Designing a minibinder for a DUF4031 domain-containing protein

Target, a DUF4031 domain-containing protein: MTVYIDPPNWPGHGRMWSHLVSDVSYDELHAFAEESGVPRRAFERDHYDIPSHRYADLVAAGAVEVGSREVVRLLHAAGLRRRKGGGRGQGQEAASSSSSPRRL

Starting binder, 89 residues: SKKEIKKFLKEFFKKLSKAKTKEERIEIGENFLNFIEEESGFSENFLKKMKKFLSKKEREQIMDFIANFALNSGYNDEEELEAIFRVLD

At the starting site, binder helix 4 lies against target Trp10, His19, Ser68, Arg69, Val71 and Val72. Helix 2 reaches target Trp10 and Pro11, while helix 5 and its flanking loops meet target Arg69, Arg73, His76, Arg81 and Arg83.

Every structure and binding outcome here is computed, not measured. Each mutant is made from the best design so far, called the parent, and compared with it. Swaps always refer to the binder.

1. Is the K20I, A67Q, N72M mutant a weaker or stronger partner for the target? Result: Much weaker, the prediction suggests. In the parent, Asn72 hydrogen-bonds to target Trp10 and His19, Ala67 sits against target Ser68 and Arg69, and Lys20 grazes target Pro11. The mutant cannot be placed reliably, but lost polar bonds at 72 or crowding at 67 could be responsible.

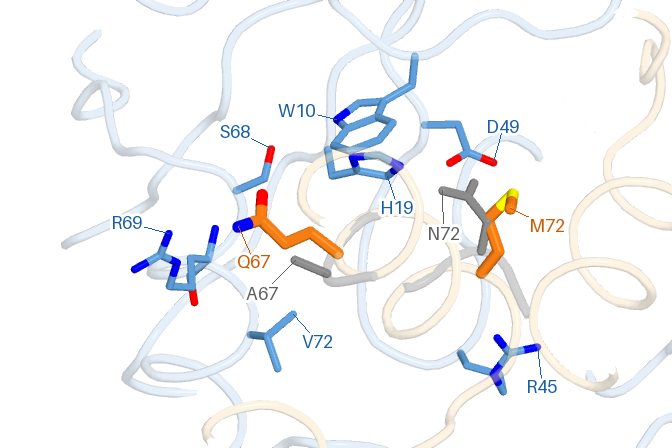
N72M and A67Q near target Trp10, His19, Ser68 and Arg69, with old side chains gray, new ones orange and target residues blue. The close-ups each come from a single predicted structure, whose polar contacts are dashed; the text follows the consensus of the predictions, so the two can differ.

2. Would the I26V, D77E mutant bind more weakly or more strongly than the parent? Result: More strongly, by prediction. Position 26 gives up a faint touch on target Trp10, and loop residue Glu77 brushes target Gln92. Binder Glu78 gains a salt bridge to target Arg81, though hydrogen bonds elsewhere disappear, so any benefit may be indirect. Both swaps carry forward.

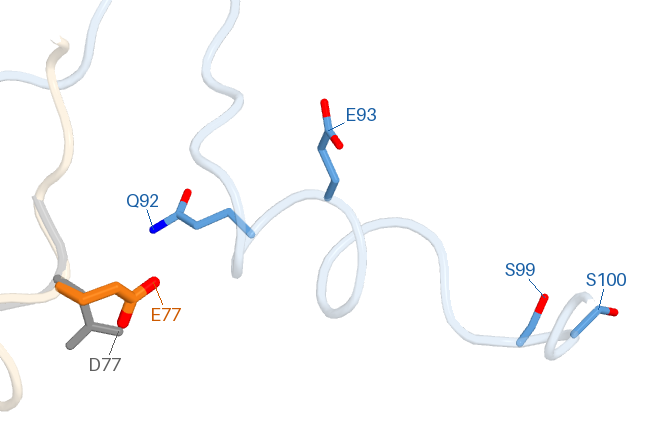
D77E with target Gln92, Glu93, Ser99 and Ser100.

3. What binding outcome is expected from E60L with G74P? Result: Greatly impaired predicted binding. Leucine cannot keep Glu60's salt bridge to target Arg69. Proline restricts the loop after helix 4, which may explain why binder Tyr75 loses its backbone hydrogen bond to target Arg81. The parent stays.

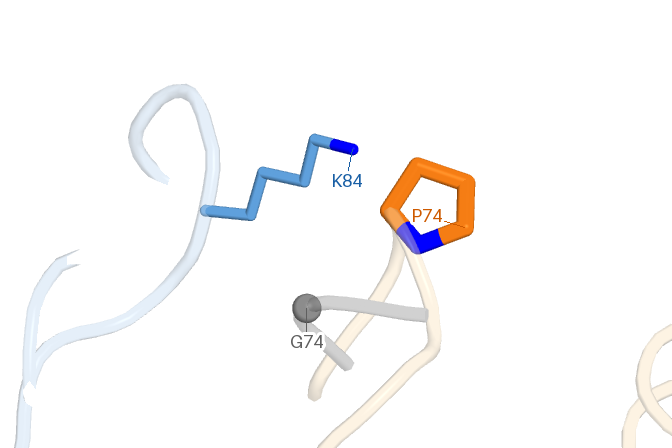
G74P near target Lys84, with the old binder laid onto the new pose.

4. Is the M63E, N76D, D89Q mutant worse at binding than the parent? Result: Yes, it is predicted to be worse. Glu63 gains a salt bridge to target Arg69, position 89 trades its own for a hydrogen bond, and position 76 still touches target Arg83. Binder Glu82 and Phe85 lose contacts with target Arg73 and Val72, respectively, but no single cause stands out. The swaps are dropped.

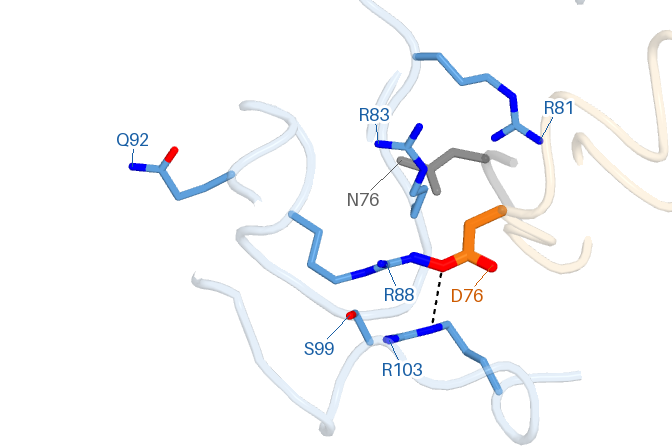
N76D with target Arg81, Arg83 and Arg88.

5. Should we expect E60K, A70L and E78N to leave binding intact, or change it? Result: Change it, much for the worse in the model. The parent's Glu60 and Glu78 pair with target Arg69 and Arg81, and Ala70 skims that same Arg81. No dependable arrangement emerges for the mutant; removing acids opposite arginines plausibly hurts, as might leucine's bulk. The parent stays.

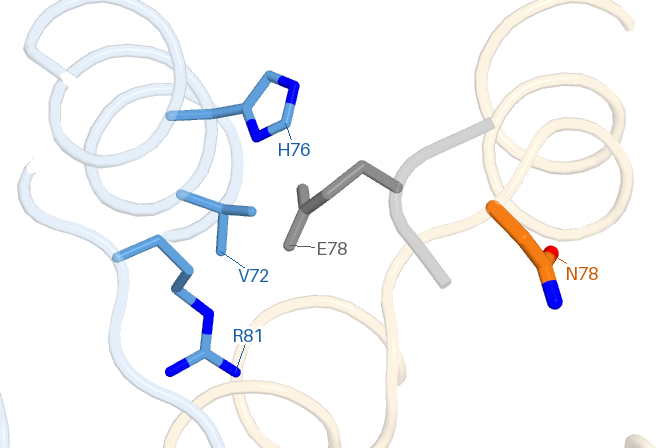
E78N with target Val72, His76 and Arg81.

6. Would R25M with S73T be a gain or a loss for binding? Result: A predicted gain. Met25 in helix 2 rests on target Trp10 and Pro11 as arginine did, and an uncharged chain may suit those rings better. Thr73 stays peripheral, but the pose shifts, and binder Gly74 and Asn76 gain backbone hydrogen bonds to target Lys84 and Arg83. This mutant becomes the parent.

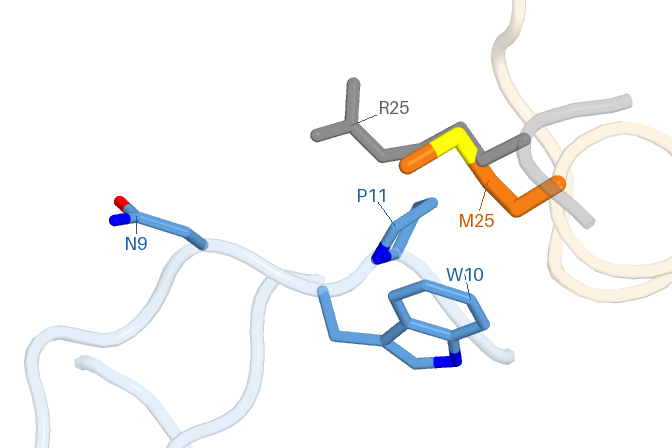
R25M with target Asn9, Trp10 and Pro11.

7. Is the M25R, S43D, K57E mutant a weaker or stronger partner? Result: Weaker, it appears from the prediction. Arg25 still meets target Trp10 and Pro11, while positions 43 and 57 make no lasting contact before or after. The pose moves, and despite regained salt bridges, binder Asn76 loses its backbone bond to target Arg83. Nothing carries forward.

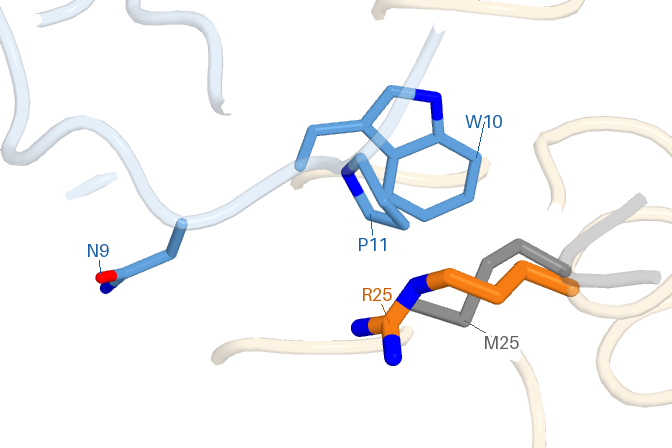
M25R with target Asn9, Trp10 and Pro11.

8. Would the M25R, M63K mutant bind more weakly or more strongly? Result: Far more weakly, as modelled. Position 25 keeps its neighbours, but where Met63 lay against target Arg69, lysine puts a like charge. Repulsion probably contributes, and the binder loop loses its backbone bonds to target Arg83 and Lys84. The parent stays.

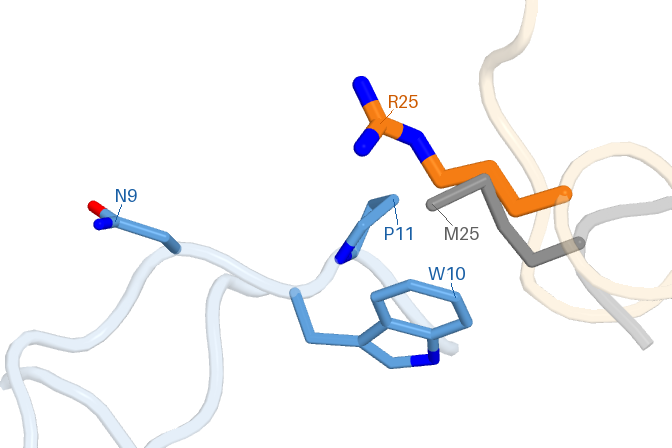
M25R beside target Asn9, Trp10 and Pro11.

9. What outcome is expected from E11K, M25R and D89Q? Result: Impaired predicted binding. Position 11 stays off the interface, and Arg25 still lies on target Trp10 and Pro11. Gln89 gives up the salt bridge to target Arg69, and in the shifted pose binder Phe69 leaves target Trp10. These effects cannot be separated, and the swaps are dropped.

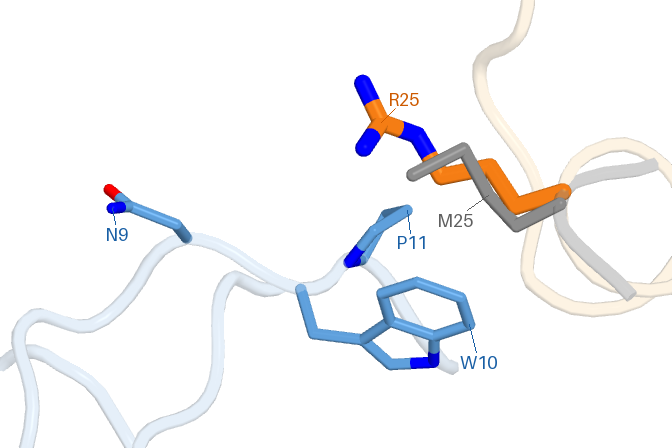
M25R near target Asn9, Trp10 and Pro11.

10. Is the K22H, F53L, M63I mutant worse at binding than the parent? Result: No, it is predicted to be better. Lys22 in helix 2 only skims the target, whereas His22 lies against target Trp10, hydrogen-bonds to it and makes a backbone-to-backbone bond with target Pro11. Binder Asn72 meanwhile loses its hydrogen bond to that tryptophan. Ile63 keeps contact with target Arg69, and position 53 remains off the interface. His22 is the likeliest contributor, though untested alone, and all three swaps carry forward.

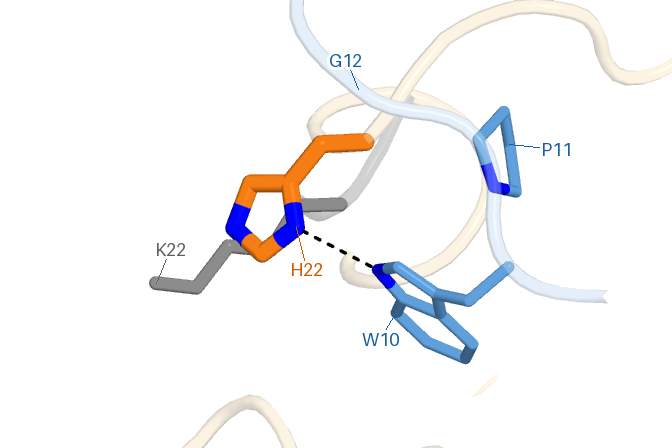
K22H with target Trp10, Pro11 and Gly12.

11. Should we expect N68Y with F69Y to leave binding intact, or change it? Result: Change it for the worse, by prediction. Tyr68 keeps asparagine's contacts with target Trp10 and Ser68 and adds target Asp6, Pro7, Asn9 and His19. Binder position 69 stays against target Trp10. The contacts do not explain the decline, a reminder that touching more is not always better. The parent stays.

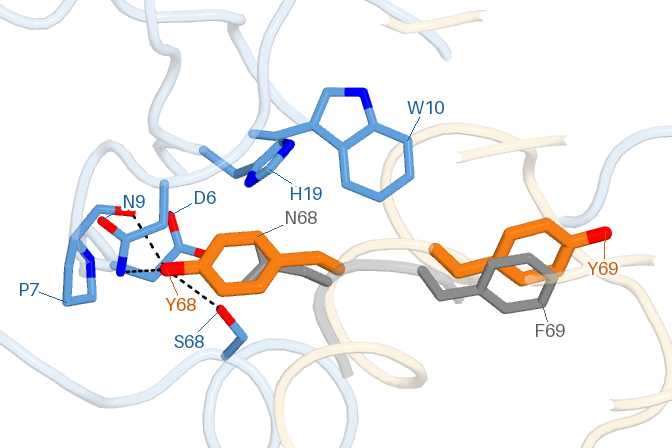
N68Y and F69Y with target Asp6, Asn9, Trp10, His19 and Ser68.

12. Would M25R, I63L and T73S be a gain or a loss? Result: A predicted loss. Positions 25 and 73 keep their neighbours, but Leu63 scarcely reaches target Arg69, and binder His22 loses its backbone bond to target Pro11. A looser fit at both spots may be the cause. The swaps are dropped.

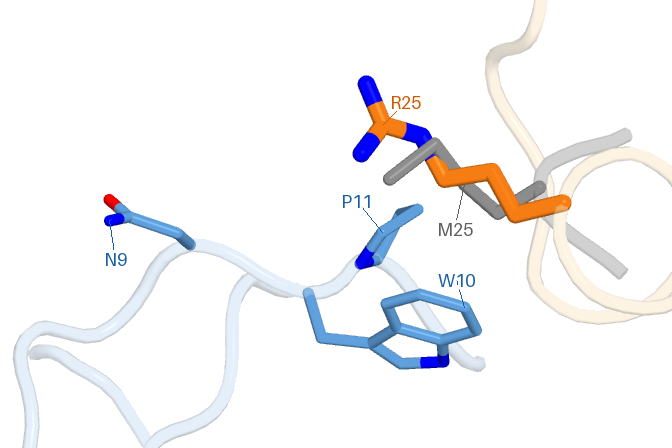
M25R alongside target Asn9, Trp10 and Pro11.

13. Is the L71E, F85Y mutant a weaker or stronger partner? Result: Much weaker, the model suggests. Leu71 in helix 4 nestles against target Val71 and Val72. Glutamate abandons these valines and, although it bonds to target His47 and Arg81, approaches the like charge of target Asp46. Lost hydrophobic contact and repulsion are plausible causes, but Tyr85 also loses phenylalanine's backbone bond to target Arg69. The parent stays.

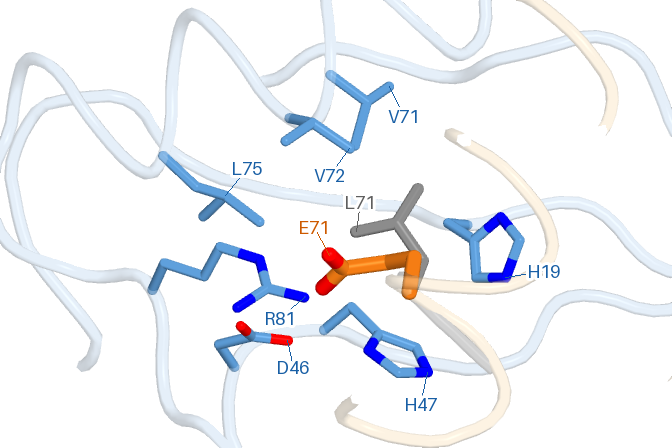
L71E with target Asp46, His47, Val71, Val72 and Arg81.

14. Would the N68L, L71P, T73G mutant bind more weakly or more strongly? Result: Far more weakly, by prediction. No trustworthy complex emerges, so the explanation is tentative. Leucine cannot reproduce Asn68's hydrogen bond to target Ser68, Leu71's hydrophobic side chain is gone, and proline and glycine may destabilize helix 4. Nothing carries forward.

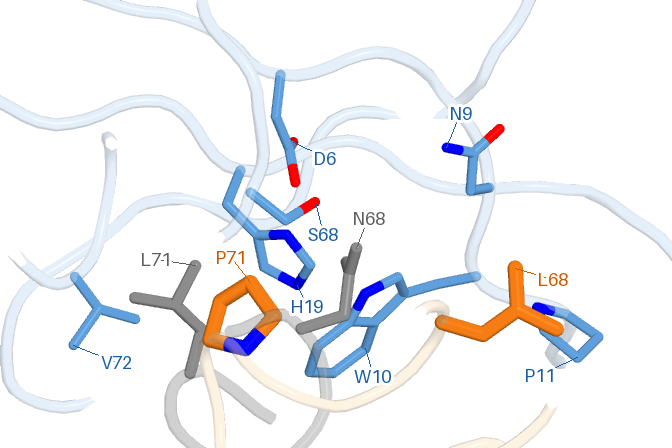
L71P and N68L with target Trp10, His19, Ser68 and Val72.

15. What outcome is expected from K20I with D89Y? Result: Predicted binding comparable to the parent's. Position 20 still grazes target Pro11, while Tyr89 leans on target Arg69, perhaps compensating for the lost salt bridge. The tolerance of K20I here points to the helix 4 swaps as the trouble in mutant 1. The parent stays.

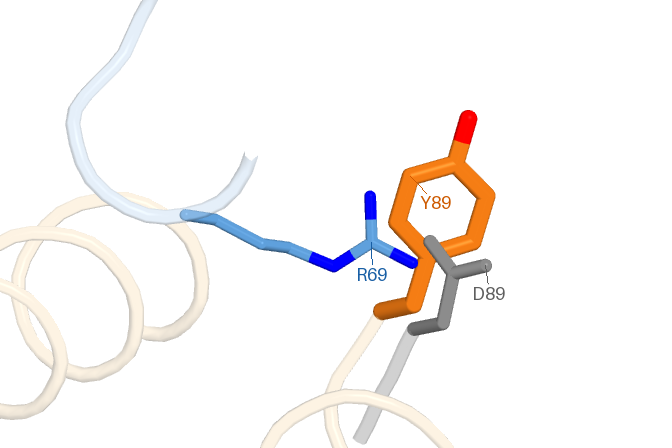
D89Y with target Arg69.

16. Is the D64A, E80S mutant worse at binding than the parent? Result: No, it is predicted to be about equivalent. Ala64 loses aspartate's hydrogen bond to target Ser68, and position 80 stays out of steady contact. That bond may be dispensable, or offset by binder Glu82's regained salt bridge to target Arg73. The swaps are not kept.

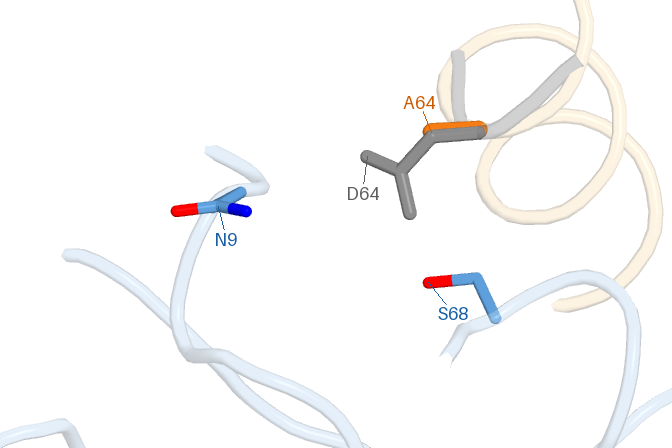
D64A with target Asn9 and Ser68.

17. Should we expect H22K with N68K to leave binding intact, or change it? Result: Change it, with a large predicted decline. Lys22 surrenders histidine's close contacts with target Trp10 and Pro11. Lys68 keeps asparagine's partners and adds bonds to target Asp6 and Asn9, which either fail to compensate or come with a cost of their own. The parent stays.

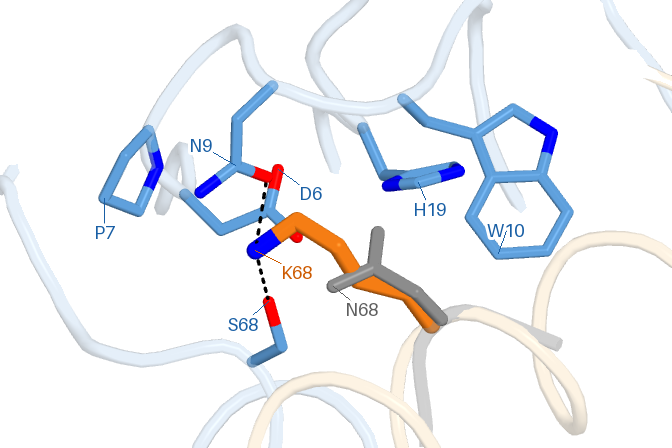
N68K with target Asp6, Asn9, Trp10 and Ser68.

The best design is mutant 10, predicted with a confident interface to bind far better than the start. It carries K22H, R25M, I26V, F53L, M63I, S73T and D77E.

Final binder: SKKEIKKFLKEFFKKLSKAKTHEEMVEIGENFLNFIEEESGFSENFLKKMKKLLSKKEREQIIDFIANFALNTGYNEEEELEAIFRVLD

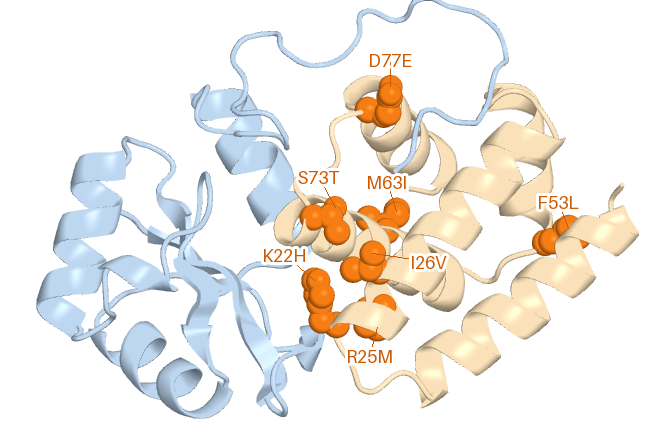
The final complex, with the target pale blue, the binder pale orange and side chains that differ from the start as orange spheres.

What does this target want? Because swaps come in groups, individual preferences are inferences. The predictions favor surrounding target Trp10 and Pro11, using binder His22 and Met25, with Phe65 and Phe69 also against the tryptophan. Along helix 4, they favor a small residue at 67, compact polar asparagines at 68 and 72 for target Ser68 and His19, and hydrophobic Leu71 for the target valines. Opposite target Arg69, they favor nonpolar Ile63 and Phe85. They also favor binder Gly74, whose backbone meets target Lys84, and an acid at 78 for target Arg81. Binder positions 20, 64 and 80 appear tolerant, and 89 accepts tyrosine.

The predictions disfavor mutants that restore arginine at binder position 25, remove the acid at 60, put charge at 63 or 71, enlarge 68, or bring proline into helix 4 or the loop after it. Extra salt bridges do not by themselves ensure better predicted binding.